# A minibinder at the strand edge of a DUF1566 domain

The starting design is a 68-residue minibinder that lays one of its strands alongside a strand of the target, a DUF1566 domain-containing protein from Gemmatimonas.

Target: MSAIERVSQLRNTGVTTCTVVDLPSPGRGTSVVDQVVQGHGFRGIASEWIEVSAADAHAIVTTLLHRDLAYGTKLMSLAAASDLATPMFDAVPEPHTYFTNGDWTMNPSGNGEATLHGWNPISDATFDSGVVCLGDGRAAVFWIQDED

Starting binder: MDYDRDAASLKLDPEAGTVSVRDRDGRRVTLRIKKMKPVDGAIRLITEDNAVFEFRDGEVALLMRRRR

Predicted starting complex, target first:
Amino acid sequence: MSAIERVSQLRNTGVTTCTVVDLPSPGRGTSVVDQVVQGHGFRGIASEWIEVSAADAHAIVTTLLHRDLAYGTKLMSLAAASDLATPMFDAVPEPHTYFTNGDWTMNPSGNGEATLHGWNPISDATFDSGVVCLGDGRAAVFWIQDED
Amino acid sequence: MDYDRDAASLKLDPEAGTVSVRDRDGRRVTLRIKKMKPVDGAIRLITEDNAVFEFRDGEVALLMRRRR
């Protein structure tokens, strides 16, 4: 069972999107990110996309698997979340670039978590955030929609 | 709307069910709380405009909000 299939089974509060798709057009910019999320029925946010490092993307995914967005309720251990996050983008050929809709900072403890301070929604959910990974010919979308 | 995150600018009124904050222009804005839930020794408060506050140890702080 792929890491993506495991994530869809294990993070079942709210709505979790975890997919790999062929890129809809050449390029690596925010217009391609918009096209990828629009292909999932989300809305684009144009220049509001925030590029993040691979390490930051890993921390964002780990945090979103570990706790829900609305209340911070634990969904799985931090170690289990990190183990799911590590292979998440392996099906996307390198080189990778990563984008988020959120103002995330990495926690100073160095425990592999991040903190969300604000976000630009791409759905009608009360809270939504995630990572889009662009690579050579493919993209991956990991997206969480949580309700209050 | 951008809020001043300074703790001195934030006021919780539990009887009214509101949080009062200053915006970037220094105007005081009152936000109605739609939900609250105890979490990890604090109370998480969600306002009608989907800002999230935490009340812990007698103080209220803004955790996160929609940007635009």

Binder R65 and R67 make backbone hydrogen bonds along the target's H117 to W119 stretch. Nearby, binder M64, I46 and V52 cover hydrophobic surface that includes target Y71, W119 and F127, while binder K34 and K35 meet target D148. All structures and outcomes here are computed predictions of the interface, not measurements. Each mutant is built on the current lead, initially this design, and compared with it.

## The paired strand and its flanks

The first mutant combines L63->A, R65->K, R66->I and R67->Y, and it ranks lower. The backbone pairing survives, and Y67 gains a hydrogen bond to target D103 while giving up contact with target N120. Binder R44 also stops packing against target A70. No single replacement can be blamed.

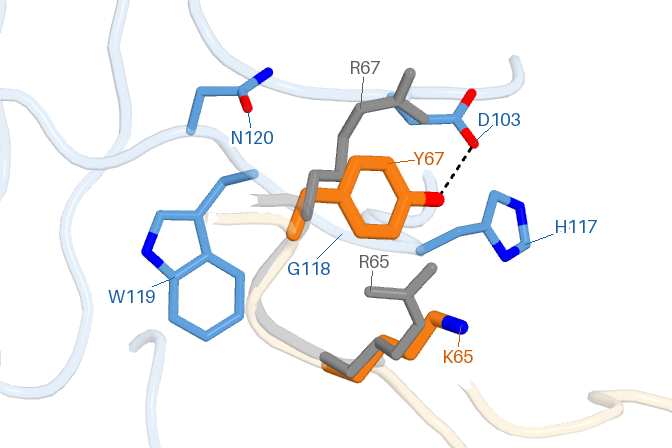
R67->Y and R65->K beside target D103 and H117 to N120, with old side chains in gray, new ones in orange and target residues in blue. Only one of the repeated predictions is pictured each time, with dashes for its possible hydrogen bonds; the description keeps to bonds found in a majority of the models.

With N50->Y, the ranking is essentially unchanged. Tyrosine rests on target T126 just as asparagine does, so the larger ring finds no new partner.

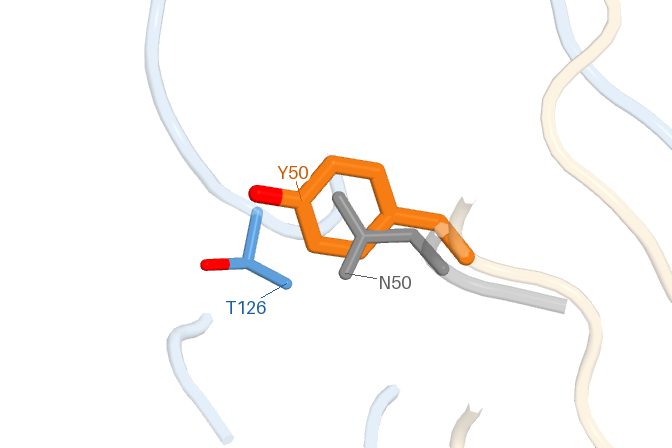
N50->Y beside target T126.

K35->E comes out behind in the prediction. The lysine donates a hydrogen bond to the backbone of target D148. Glutamate loses that bond and puts a negative charge beside an acidic residue, which probably outweighs the contacts gained by binder R5 and R68.

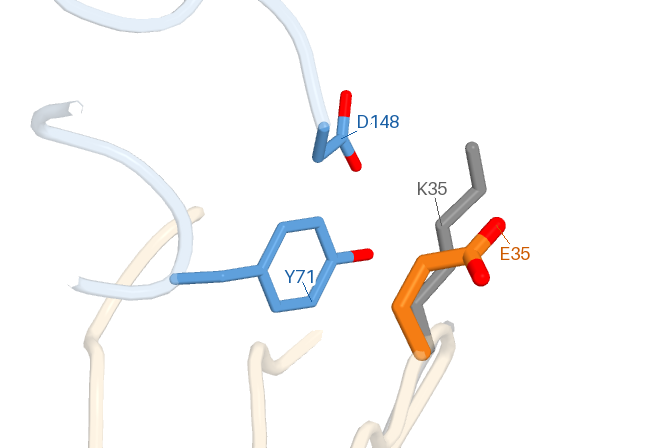
K35->E with target Y71 and D148.

R65->F ranks higher and becomes the current lead. Its hydrogen bonds to target H117 and W119 belong to the backbone and stay as they were. Elsewhere, binder R5 gains a hydrogen bond to the H117 backbone and R68 settles against target P121, although binder R66 now lies near the like charge of target R43. Phenylalanine suits a β-strand and may steady this one, but its own contacts do not explain the gain.

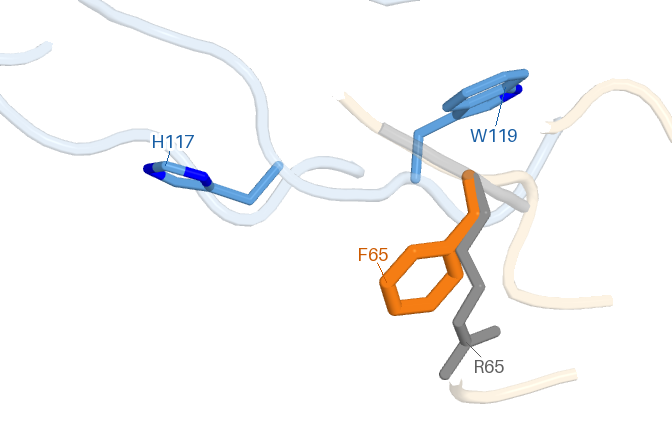
R65->F with target H117 and W119.

## Around the hydrophobic patch

I46->A falls far behind the current lead. Isoleucine packs against both target Y71 and F127, whereas alanine holds no lasting contact, and binder R44 loses its hydrogen bond to the backbone of target L69. The likely cost is a gap between two aromatic rings that a methyl group cannot fill.

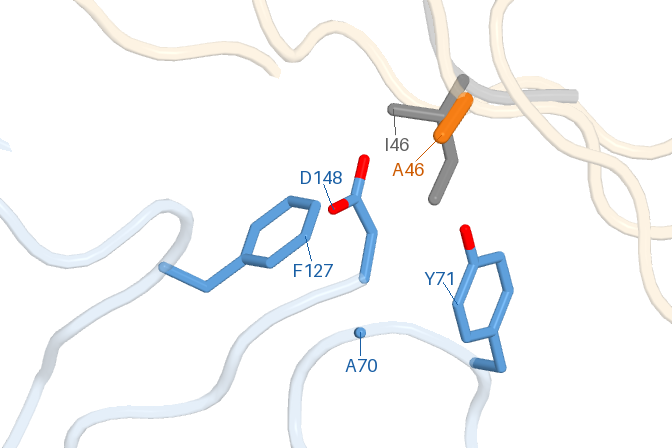
I46->A among target A70, Y71, F127 and D148.

R5->D makes no real difference to the ranking. Aspartate gives up both the packing on target H117 and the hydrogen bond to its backbone, so this loop contact appears dispensable. That also makes it a doubtful explanation for the gain with F65.

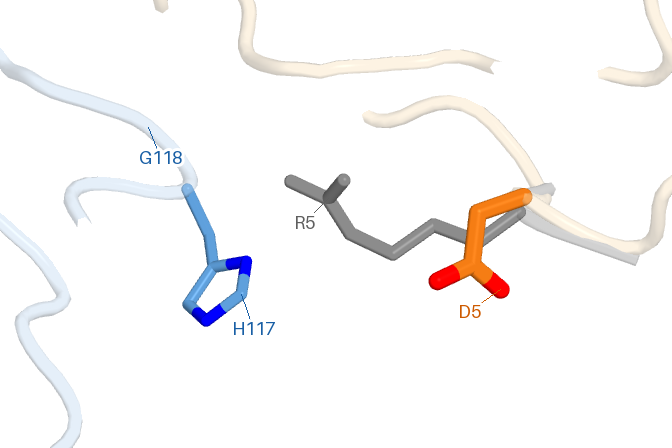
R5->D near target H117 and G118.

The M64->S mutant ranks lower. Methionine's long, flexible side chain reaches target L116, H117, W119 and F127, but the short, polar serine touches only H117. Leaving that greasy surface uncovered is the probable penalty.

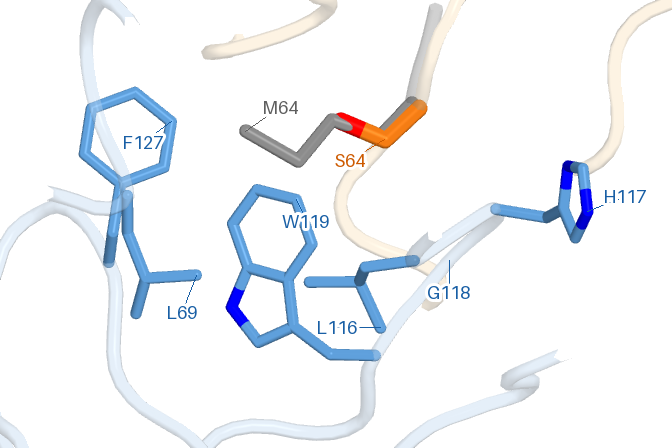
M64->S facing target L116, H117, W119 and F127.

Together, R5->K, K37->R, M64->W and R67->F come out far behind. K5 hydrogen-bonds to target H117, R37 stays on target Y71, and F67 adds packing on target D103. W64, despite its size, loses target L116 and F127, and binder R44 loses its bonds to the target backbone at L69 and A70. A rigid indole may fit poorly where methionine can bend, though this mutant does not isolate it.

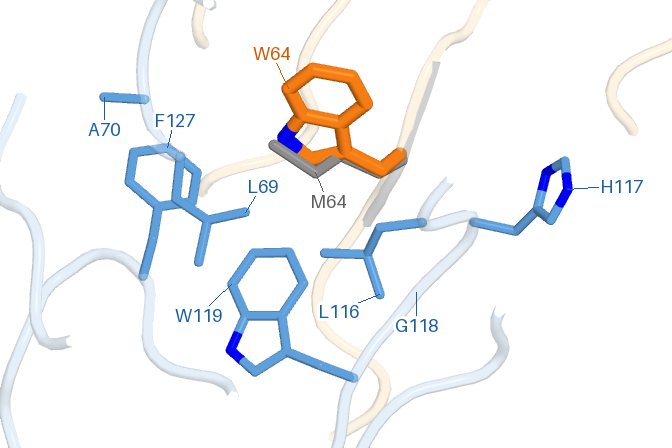
M64->W with target L69, A70, L116, H117, W119 and F127.

## The acidic contact and the binder's tail

The combination of R5->M, K35->I, L63->N and R68->Q ranks below the current lead. M5 and Q68 hold no lasting contacts, N63 only grazes the target, and binder V39 leaves target Y71. I35 packs on target Y71 and D148 but cannot make lysine's hydrogen bond. New bonds from binder R66 to the backbone of target A125 and T126 evidently do not compensate. The result agrees with K35->E, although the blame here may be shared.

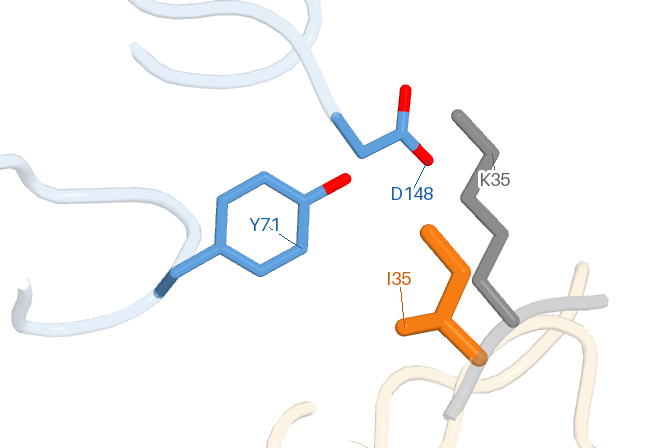
K35->I with target Y71 and D148.

R66->K leaves the ranking about where it was. Lysine keeps the packing on target W119 and P121 and avoids the close approach to target R43, while binder R68 slips off P121. Either long, basic side chain seems to serve.

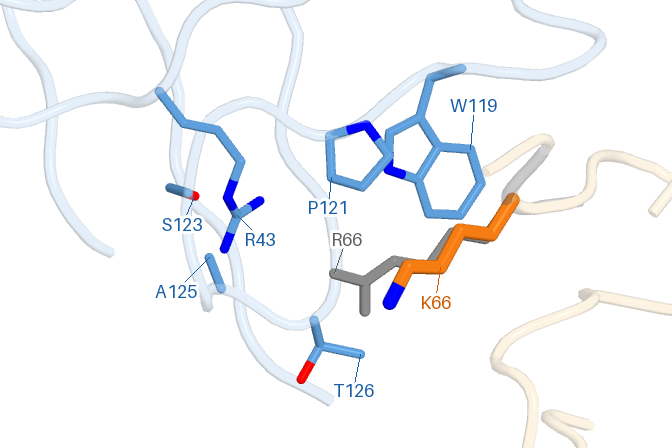
R66->K among target R43, W119, P121, A125 and T126.

For K34->I, the prediction is a lower rank. A salt bridge to target D148 gives way to a glancing contact, and binder R67 and R68 lose their packing on target N120 and P121, respectively. The missing charge pair is the simplest explanation.

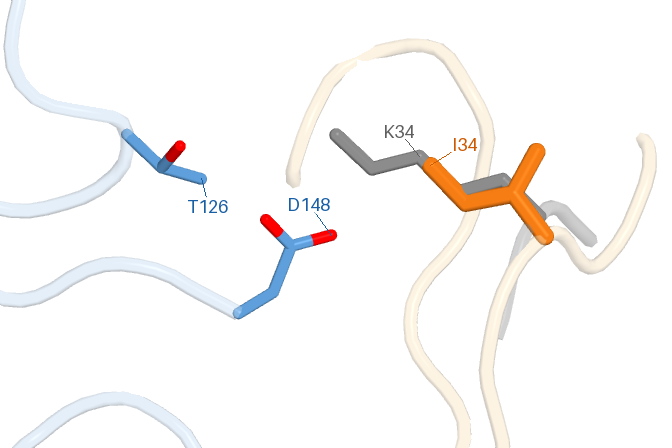
K34->I with target T126 and D148.

A mutant carrying I46->R, M64->Q, R67->K and R68->P ranks far lower. The prediction cannot place it reliably, so no new contacts can be read. Putting charged or polar groups at both 46 and 64 plausibly spoils the hydrophobic packing, but the tail replacements may contribute too.

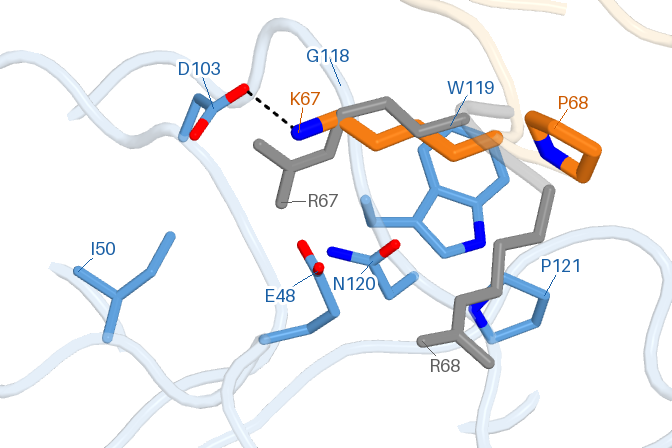
R67->K and R68->P near target E48, D103, W119, N120 and P121.

K34->R comes out ahead and takes over as the current lead, with F65 retained. Arginine keeps the salt bridge to target D148, binder K35 now forms one too, and binder I46 also packs against that residue. Binder R5 adds a hydrogen bond to target H117. The broad guanidinium group may hold the carboxylate in a better position for its neighbours. Read alongside K34->I, this argues for a positive charge at 34.

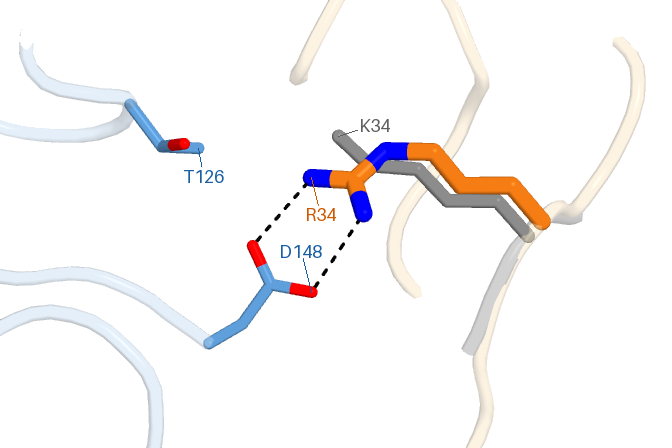
K34->R with target T126 and D148.

## The aromatic rim and outlying positions

Applied together, L10->I, R24->E, R44->I and N50->I rank higher, and all four pass into the current lead. Positions 10 and 24 have no lasting target contact before or after. I44 gives up arginine's hydrogen bonds to the backbone of target L69 and A70 but still packs on target Y71. I50 packs against target W119, T126 and F127, where asparagine in the previous lead only brushes the first two.

Wider hydrophobic coverage is a reasonable explanation, and it fits the neutral N50->Y, which reached only T126. Still, no replacement here is tested alone. The gain does show that R44's hydrogen bonds are not essential in this combination.

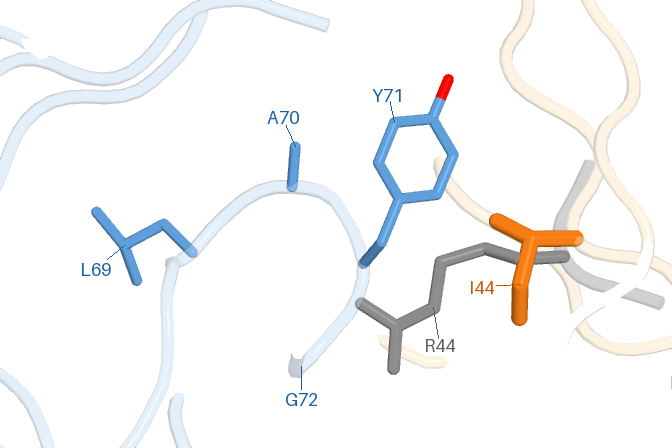
R44->I beside target L69, A70, Y71 and G72.

K37->A ranks level with the current lead. Alanine still touches target Y71, suggesting that lysine's length and charge add little here.

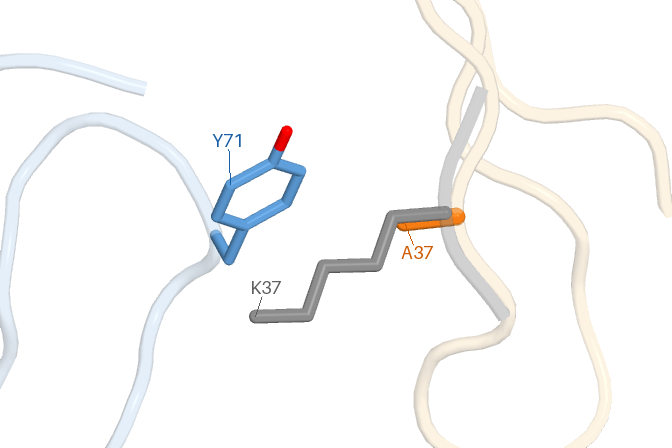
K37->A against target Y71.

Little changes in the ranking with P14->R. Neither residue in this binder loop holds a contact with the target. Binder R66 loses a hydrogen bond to the backbone of target S123, at no evident cost.

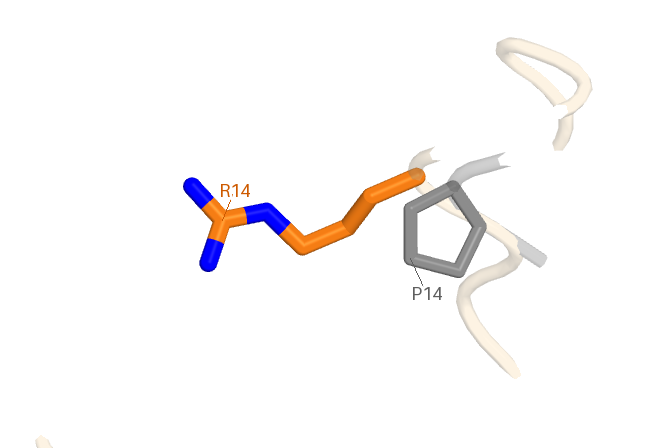
P14->R, with no target residue close enough to be drawn.

A61->T also ranks about the same. It lies on the binder's pairing strand, but neither side chain engages the target. Binder R66 trades its bond to the backbone of target S123 for one to T126, so it seems to have interchangeable partners in that loop.

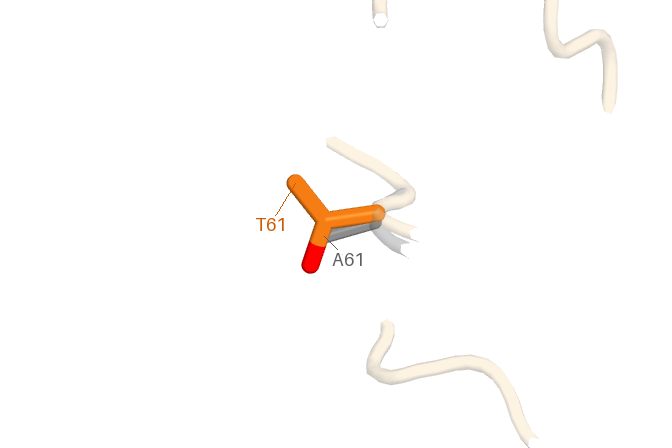
A61->T, with no target residue near enough to show.

## The whole interface

The best design is the lead carrying L10->I, R24->E, K34->R, R44->I, N50->I and R65->F. It ranks far higher than the start, and its interface is predicted with confidence.

Final binder: MDYDRDAASIKLDPEAGTVSVRDEDGRRVTLRIRKMKPVDGAIILITEDIAVFEFRDGEVALLMFRRR

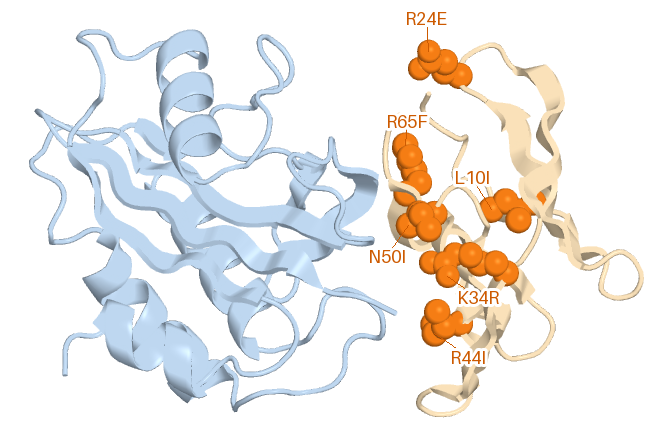
The final complex, with the target in pale blue, the binder in pale orange and side chains that differ from the start as orange spheres.

The predictions favor a binder that pairs its backbone with target H117 and W119, here through positions 65 and 67, with phenylalanine preferred over arginine at 65. Beside that strand they favor close-fitting hydrophobic side chains: isoleucine at 46 against target Y71, and methionine at 64 across target L116, W119 and F127. Isoleucines at 44 and 50 suit the same patch, though their support comes only from a combined mutant. At target D148, the preference is for positive charge, with arginine at binder 34 and lysine at 35.

Binder positions 5, 14, 37, 61 and 66 tolerate the single replacements tried. The changes to avoid, by these predictions, are small side chains at 46 or 64, an acid at 35 and loss of the charge at 34. Tryptophan at 64 and a charge at 46 are also suspect, though each appears only alongside other replacements.